The target was a DUF1150 family protein from Rhodobacterales.

Target sequence: MAEPRETRIDQIDQVPRIVYVRAVDKAALPQDLQEATADIPAPYSLHAPDGERLAIVRDQKLAFLLARQNDLTPVYVN

Starting antibody Fv, numbered sequentially along each chain: VH: QVQLQESGPGLVKPSQTLSLTCSFSGFSKSLRLYRDGWIRQPSGKGLEWLAYIQSNGKTYYNPSLKSRLTISKDTSKNQVSLKITSVTAADTAVYFCARSDQPRGPYWGQGTLVTVSS VL: DIQMTQSTSSLSASVGDRVTITCRASQRVDGLLAWYQQKPGKAVKLLIYYGKYLQSGVPSRFSGSGSGTDYTLTISSLQQEDFATYFCQQTFSTPYTFGQGTKLEIK

A model of the two together, with the target as the first chain:
């Protein structure tokens, strides 16, 4: 099997980025995110350490899976 | 209302480089983690995933096209591009772009036909 | 690469029928599976993501189920507008491969 342009070895050299997983109060979200999460009853956010919101997902398990798929190290916070 | 619009050459000669661009609008400005990708479909055939680029710039490619693919983004223009080098008739297909943010799954463009012909 | 198999390439059914379309992965994909609807000349439409969640704006007659390697898309009461080709896609590991498609034809 031919290797892709970015090999798994090259991807391993990057330092993992920590992200925080937190339950979200939908009423506190900006309006565009309230609309985007209308069908999600209890969403979770991923945040960078500086507070930047990276994503919102349907549940905690998916938040961890999404983080790992994006080479991020998830940590739950309450 | 999200919108994706592919732009491509329509016709490309064999051995040339195929270049495609996708413009995005209507996606949330409040989320920084997303993935942009390209999928193609030869006439009457199945869908083939080609590449994606993460919002952090990391790229992933279908190994079946080896090193012929390059995906890149221009964040200031909200665009993603795909290049396929050394094209042959086998690269004739409808090309779709797609963007996934969370909480939503991927939205696809309508596709643009690229024909590789002498 | 993970191969996705849709064993039925074409299926005929009548309005009102319950239809199931199956998709099998060559290895576990842990629910990271999407279902799409494709009509000629239209953008591909996401129906189901992560194996079971209904995309916003998709009618509730569509549902997805399955785990591990075996996944199904169900249309509980087929409508005239559901005539289309349906694809599964795994998003567990690159390359994110698609099934071959199932063309649903209305009798």
């Amino acid at each position: 099997m031919a290797e892709p342009r970015e090999t798994r070895i090259d991807q391993i050299d990057q330092v993992p980025r920590i992200v925080y997983v937190r339950a979200v109060d939908k009423a506190a979200l900006p309006q565009d995110l309230q609309e985007a999460t209308a069908d999600i009853p209890a969403p979770y956010s991923l945040h960078a350490p500086d507070g930047e919101r990276l994503a919102i997902v349907r549940d905690q398990k998916l938040a961890f899976l999404l983080a790992r798929q994006n080479d991020l190290t998830p940590v739950y916070v309450n | 209302q999200v919108q994706l619009q592919e732009s491509g050459p329509g016709l490309v000669k064999p051995s040339q480089t195929l270049s495609l661009t996708c413009s995005f609008s209507g996606f949330s400005k409040s989320l920084r983690l997303y993935r942009d990708g390209w999928i193609r479909q030869p006439s009457g055939k199945g869908l083939e995933w080609l590449a994606y680029i993460q919002s952090n710039g990391k790229t992933y490619y279908n190994p079946s096209l080896k090193s012929r693919l390059t995906i890149s983004k221009d964040t200031s223009k909200n665009q993603v591009s795909l290049k396929i080098t050394s094209v042959t008739a086998a690269d004739t297909a409808v090309y779709f772009c797609a963007r996934s943010d969370q909480p939503r799954g991927p939205y696809w463009g309508q596709g643009t036909l690229v024909t590789v012909s002498s | 690469d993970i191969q996705m198999t849709q064993s039925t390439s074409s299926l005929s059914a009548s309005v009102g029928d319950r239809v199931t379309i199956t998709c099998r992965a060559s290895q576990r994909v842990d629910g990271l599976l999407a279902w799409y609807q494709q009509k000629p000349g239209k953008a591909v439409k996401l129906l189901i993501y992560y194996g079971k969640y209904l995309q916003s704006g998709v009618p509730s007659r569509f549902s997805g189920s399955g785990s591990g390697t075996d996944y199904t898309l169900t249309i509980s009461s087929l409508q005239q507008e559901d005539f289309a080709t349906y694809f599964c896609q795994q998003t567990f590991s690159t390359p994110y491969t698609f099934g071959q498609g199932t063309k649903l034809e209305i009798k």

All structures and effects on binding here are a prediction model's best guesses, and none was measured.

In trial 1, heavy-chain L31->F left predicted affinity about the same, and the parent sequence was kept. In CDR-H1, leucine had rested against target L33, R53, A55 and I56. Phenylalanine kept all but R53, so this largely hydrophobic patch seemed to accept either side chain.

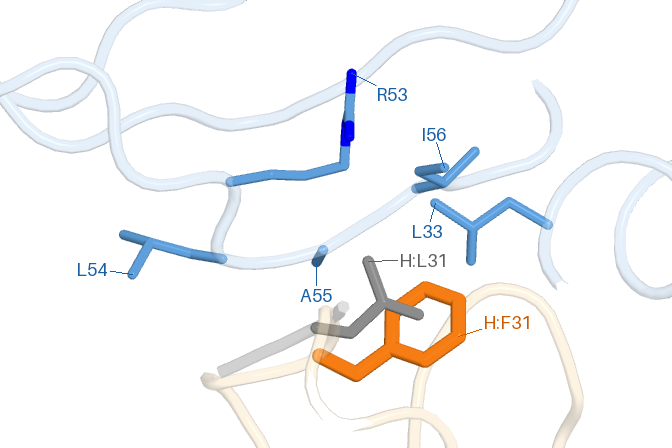
Heavy-chain L31->F, with the old side chain in gray, the new one in orange, and target L33, R53, A55 and I56 in blue. Only one of the repeated predictions is pictured each time, with dashes for its possible hydrogen bonds; the discussion ignores those that don't recur across predictions.

Trial 2, light-chain Y49->D, came out ahead in the prediction and became the parent sequence. The framework tyrosine had lain against target R58 and hydrogen-bonded to it, whereas aspartate made no lasting contact. The contacts did not explain the gain, though a negative charge near that arginine may have helped.

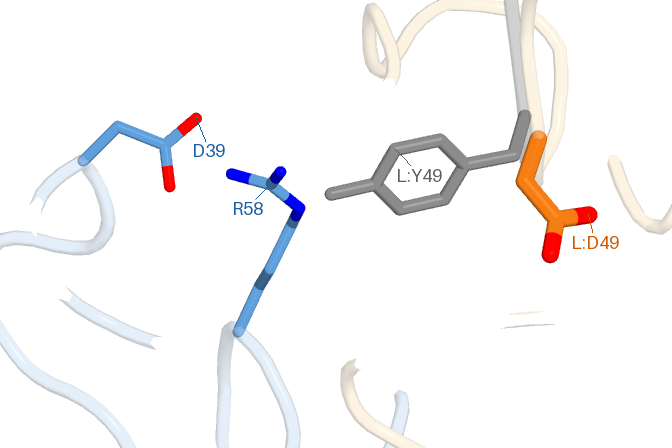
Light-chain Y49->D with target D39 and R58.

Trial 3 combined heavy-chain P103->W / light-chain F92->Q and was predicted to bind worse. In CDR-H3, tryptophan kept proline's contacts with target A36 and I56, traded T37 for I40, and added a backbone hydrogen bond to R58. In CDR-L3, both residues only grazed target Q69. The bulky indole may have fitted poorly, but neither substitution was tested alone.

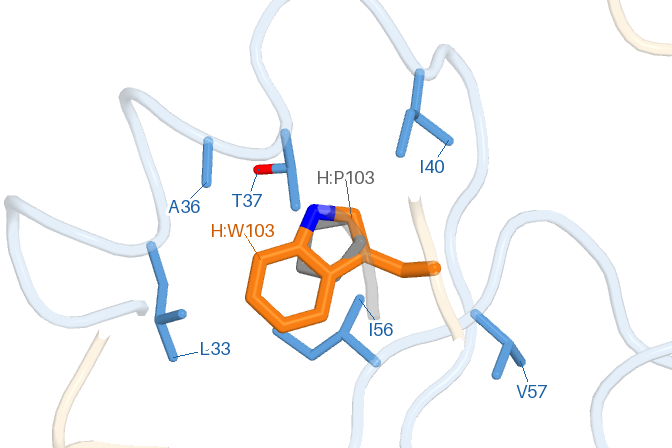
Heavy-chain P103->W with target A36, T37, I40 and I56.

With heavy-chain Q102->L / light-chain Y53->R, trial 4 fell far behind in the prediction. The CDR-H3 glutamine had paired its backbone with target I56 and touched V57 and L66, while the CDR-L2 tyrosine leaned on target R58. The variant could not be placed reliably, so its contacts were unknown. Repulsion between the new arginine and target R58 was one possible cause.

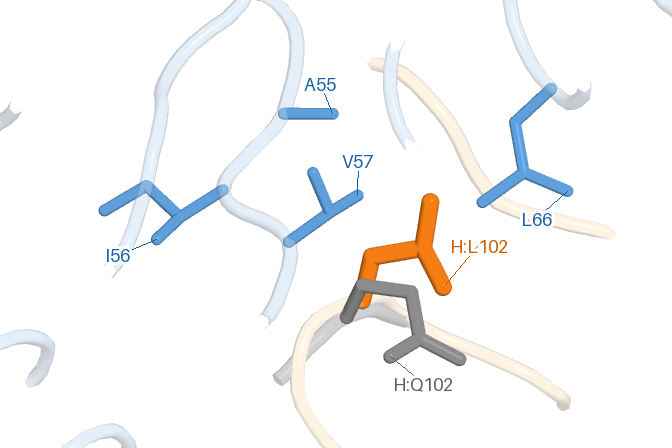
Heavy-chain Q102->L with target I56, V57 and L66.

Heavy-chain Q54->R, in trial 5, scored level with the parent sequence and was not retained. Arginine preserved this CDR-H2 position's contact with target N70, adding a hydrogen bond to its backbone and a salt bridge to target D71. The cost of desolvating and ordering a long side chain may have offset these bonds.

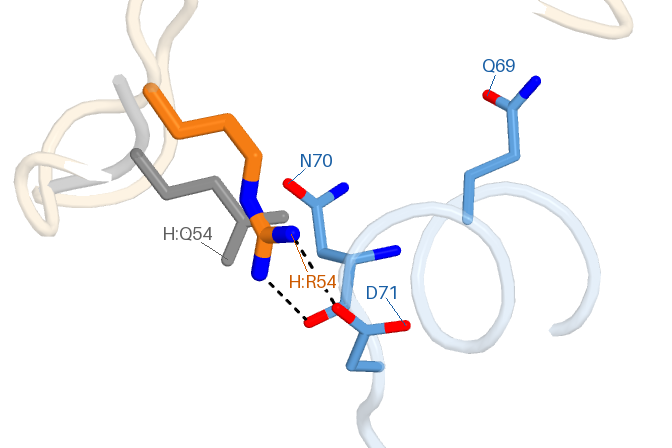
Heavy-chain Q54->R with target N70 and D71.

Predicted affinity was lower in trial 6, heavy-chain R104->E. The CDR-H3 arginine had packed against target A36, which glutamate scarcely reached, and heavy-chain P103 lost contact with target I56. With target D32 on the same helix, a negative charge was probably unwelcome.

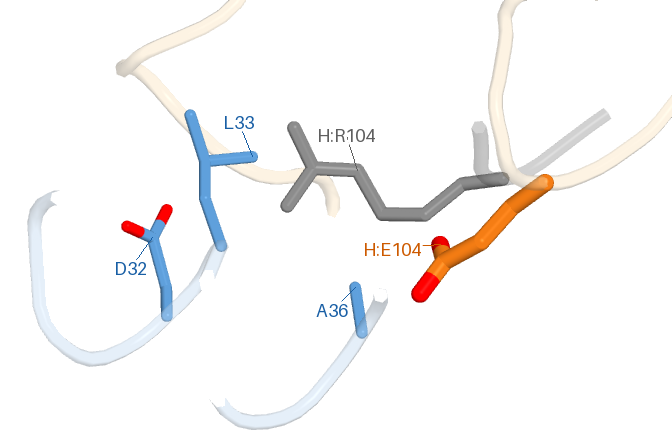
Heavy-chain R104->E with target D32, L33 and A36.

Trial 7, heavy-chain Q54->Y, was inferior by the score. Tyrosine touched target N70 as glutamine had, while CDR-H1 contacts shifted along the target strand. A rigid ring perhaps suited this polar site less than flexible glutamine or arginine.

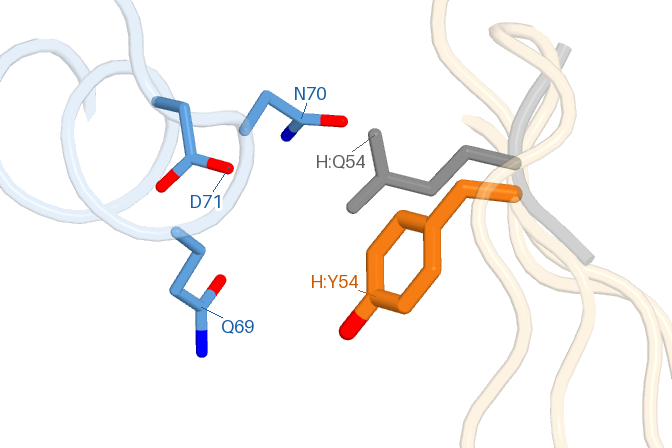
Heavy-chain Q54->Y with target Q69, N70 and D71.

In trial 8, heavy-chain R32->K was predicted to bind better and was carried forward. Lysine kept this CDR-H1 position's contact with target E52 and its backbone hydrogen bond to R53. It gave up the salt bridge to target E52 but gained packing against L54, suggesting that fit along the strand mattered more than the ion pair.

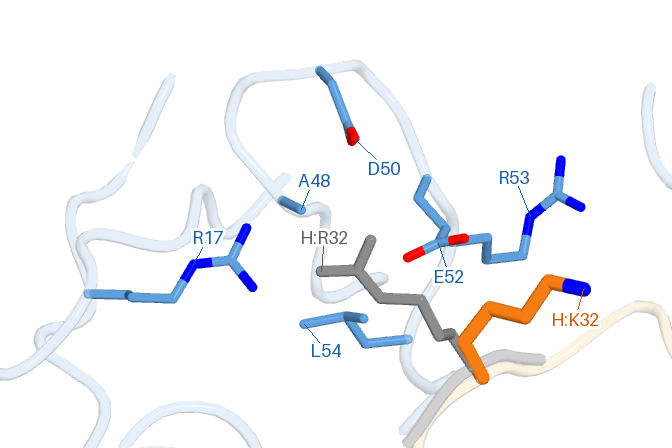
Heavy-chain R32->K with target E52, R53 and L54.

Trial 9, the reversion light-chain D49->Y, gave much lower predicted affinity. Tyrosine regained contact with target R58, but heavy-chain Q102 lost its backbone bond to target I56, and that of heavy-chain K32 moved from target R53 to L54. Aspartate, without a steady contact of its own, may have let the heavy-chain loops seat better.

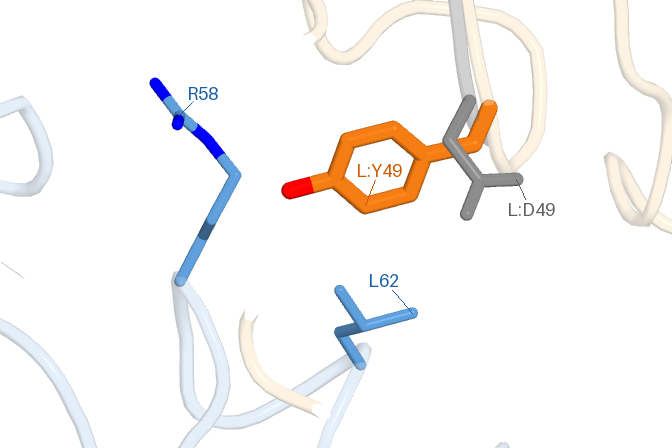
Light-chain D49->Y with target R58 and L62.

Heavy-chain S28->T / K32->E came out behind in the prediction in trial 10. Serine's hydrogen bond to target D32 gave way to a glancing contact. Glutamate kept lysine's packing and backbone bond but set a negative charge beside target E52. Either CDR-H1 change could have accounted for the loss.

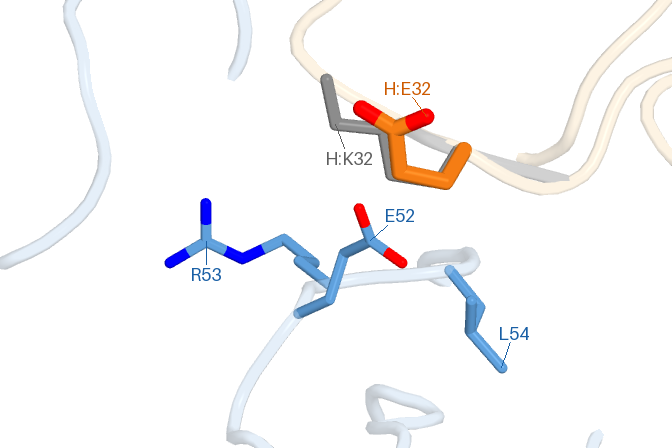
Heavy-chain K32->E with target E52, R53 and L54.

Trial 11, heavy-chain S30->E / Q54->I, was predicted to bind far worse. Glutamate lay against target P30 and L33 without serine's hydrogen bond to D32, and isoleucine touched target N70 without glutamine's hydrogen bond. Losing both bonds and bringing an acid near target D32 offered a plausible explanation, though the effects could not be separated.

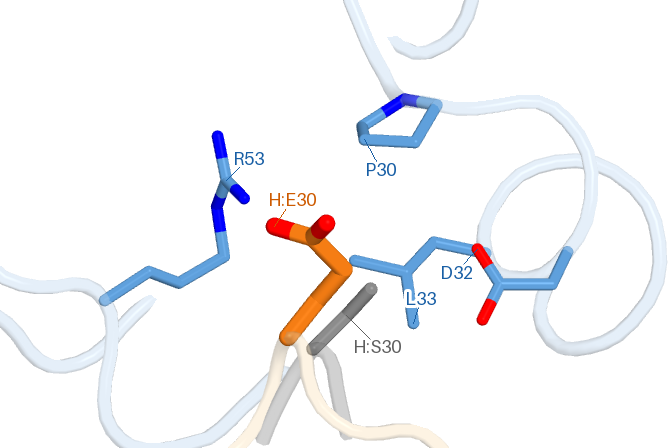
Heavy-chain S30->E with target P30, D32 and L33.

Light-chain Y50->M, in trial 12, was far inferior by the score. Both residues met target L62 from CDR-L2, although CDR-H1 contacts rearranged. The contacts hardly explained so large a drop, but a flat ring may have supported the target helix better than flexible methionine.

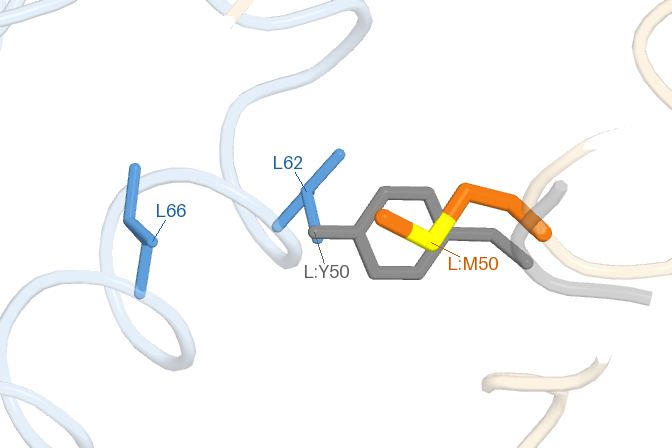
Light-chain Y50->M with target L62 and L66.

In trial 13, light-chain D30->F made no appreciable difference to the prediction and was not kept. Neither residue at this CDR-L1 position steadily engaged the target, which probably explained the tolerance.

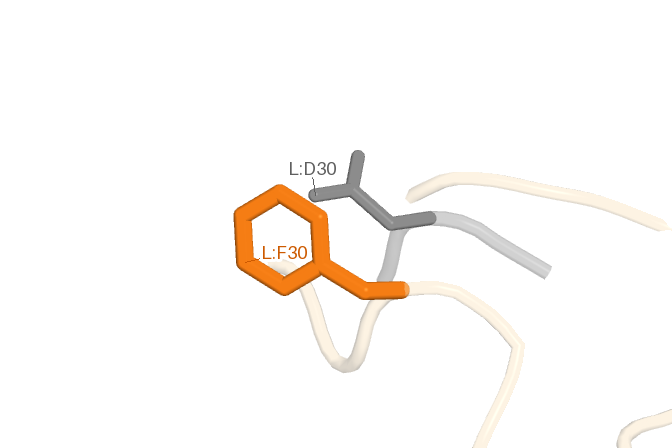
Light-chain D30->F, with no target residue near enough to draw.

Trial 14, heavy-chain P103->A, roughly tied with the parent sequence in the prediction and was set aside. Alanine lost proline's packing against target A36, T37 and I56 but formed backbone hydrogen bonds to I56 and R58. These may have compensated, since alanine has the backbone NH that proline lacks.

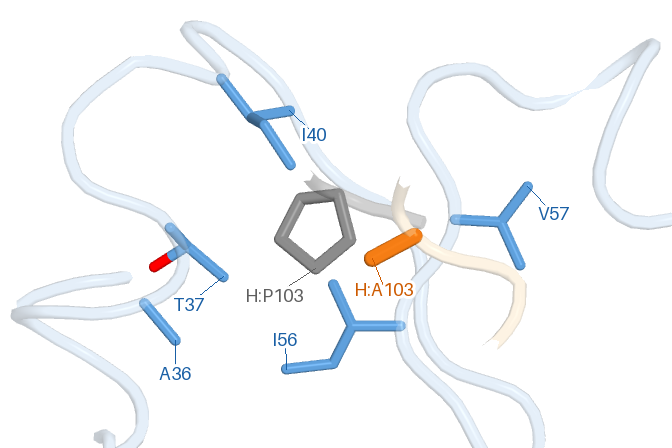
Heavy-chain P103->A with target A36, T37 and I56.

For heavy-chain Q102->D, trial 15, predicted affinity was higher, and the substitution joined the parent sequence. Aspartate kept both the backbone bond to target I56 and the contact with L66. The unchanged contacts left the gain unexplained.

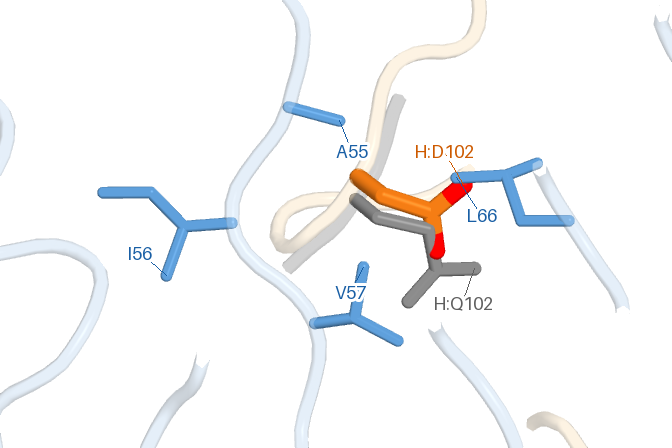
Heavy-chain Q102->D with target I56, V57 and L66.

Trial 16, heavy-chain R35->F / light-chain F92->L, was superior by the score, and both substitutions were retained. The CDR-H1 arginine had brushed target Q69 and N70, and its replacement brushed only N70. Light-chain L92 kept a backbone hydrogen bond to target Q69, while heavy-chain Q54 lost its bond to target N70. No new contact explained the gain, and neither substitution could be credited alone.

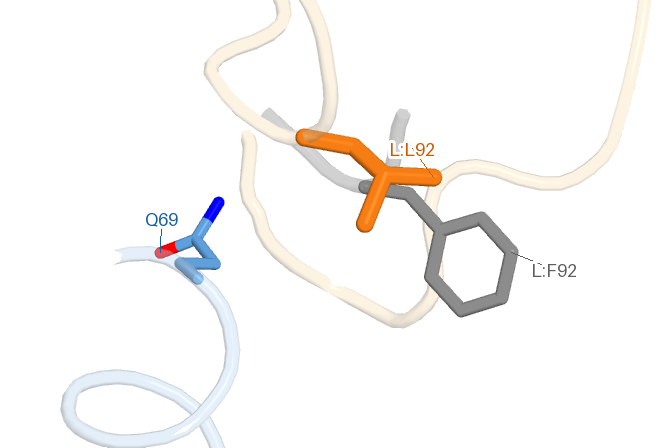
Light-chain F92->L with target Q69.

In trial 17, heavy-chain S30->F / light-chain Y53->N came out behind in the prediction. Phenylalanine lost serine's contacts with target D32 and L33, and heavy-chain S28 also let go of target D32. Asparagine still touched target R58 but lacked tyrosine's hydrogen bond to D59. The missing bonds at either site could have been responsible.

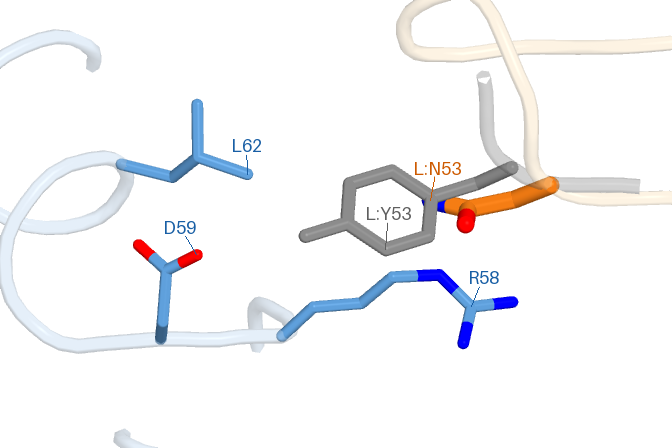
Light-chain Y53->N with target R58, D59 and L62.

The best design was that of trial 16, carrying heavy-chain R32->K / R35->F / Q102->D and light-chain Y49->D / F92->L. It was predicted to bind far better than the start, with a confidently modelled interface.

Final sequence: VH: QVQLQESGPGLVKPSQTLSLTCSFSGFSKSLKLYFDGWIRQPSGKGLEWLAYIQSNGKTYYNPSLKSRLTISKDTSKNQVSLKITSVTAADTAVYFCARSDDPRGPYWGQGTLVTVSS VL: DIQMTQSTSSLSASVGDRVTITCRASQRVDGLLAWYQQKPGKAVKLLIDYGKYLQSGVPSRFSGSGSGTDYTLTISSLQQEDFATYFCQQTLSTPYTFGQGTKLEIK

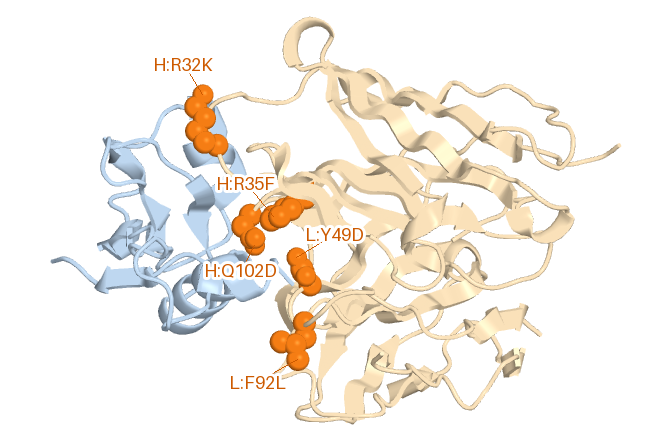
The final complex, with the target in pale blue, the binder in pale orange and side chains that differ from the start as orange spheres.

Overall, the predictions favored a binder that paired its backbone with target R53, L54 and I56, here through heavy-chain K32, L33 and D102. Lysine was preferred to arginine at heavy-chain 32, and aspartate to glutamine at 102. Nonpolar packing surrounded these bonds, from heavy-chain L31 (or phenylalanine), L33 and P103, although alanine could replace that proline. Small hydroxyl side chains at heavy-chain 28 and 30 and a positive R104 met target D32, while heavy-chain K58 paired with target D71.

On the light chain, the favored design set aromatic Y50 against target L62, Y53 against target R58 and D59, and L32 against target L65, with the backbones of positions 91 and 92 bonded to target Q69. Aspartate was preferred at light-chain 49, and light-chain L92 was favored jointly with heavy-chain F35.

The predictions argued against tyrosine at light-chain 49 or heavy-chain 54, methionine at light-chain 50, and glutamate at heavy-chain 104. Less certainly, because the substitutions came in pairs, they disfavored acids at heavy-chain 30 and 32, bulky rings at heavy-chain 30 and 103, and replacing light-chain Y53.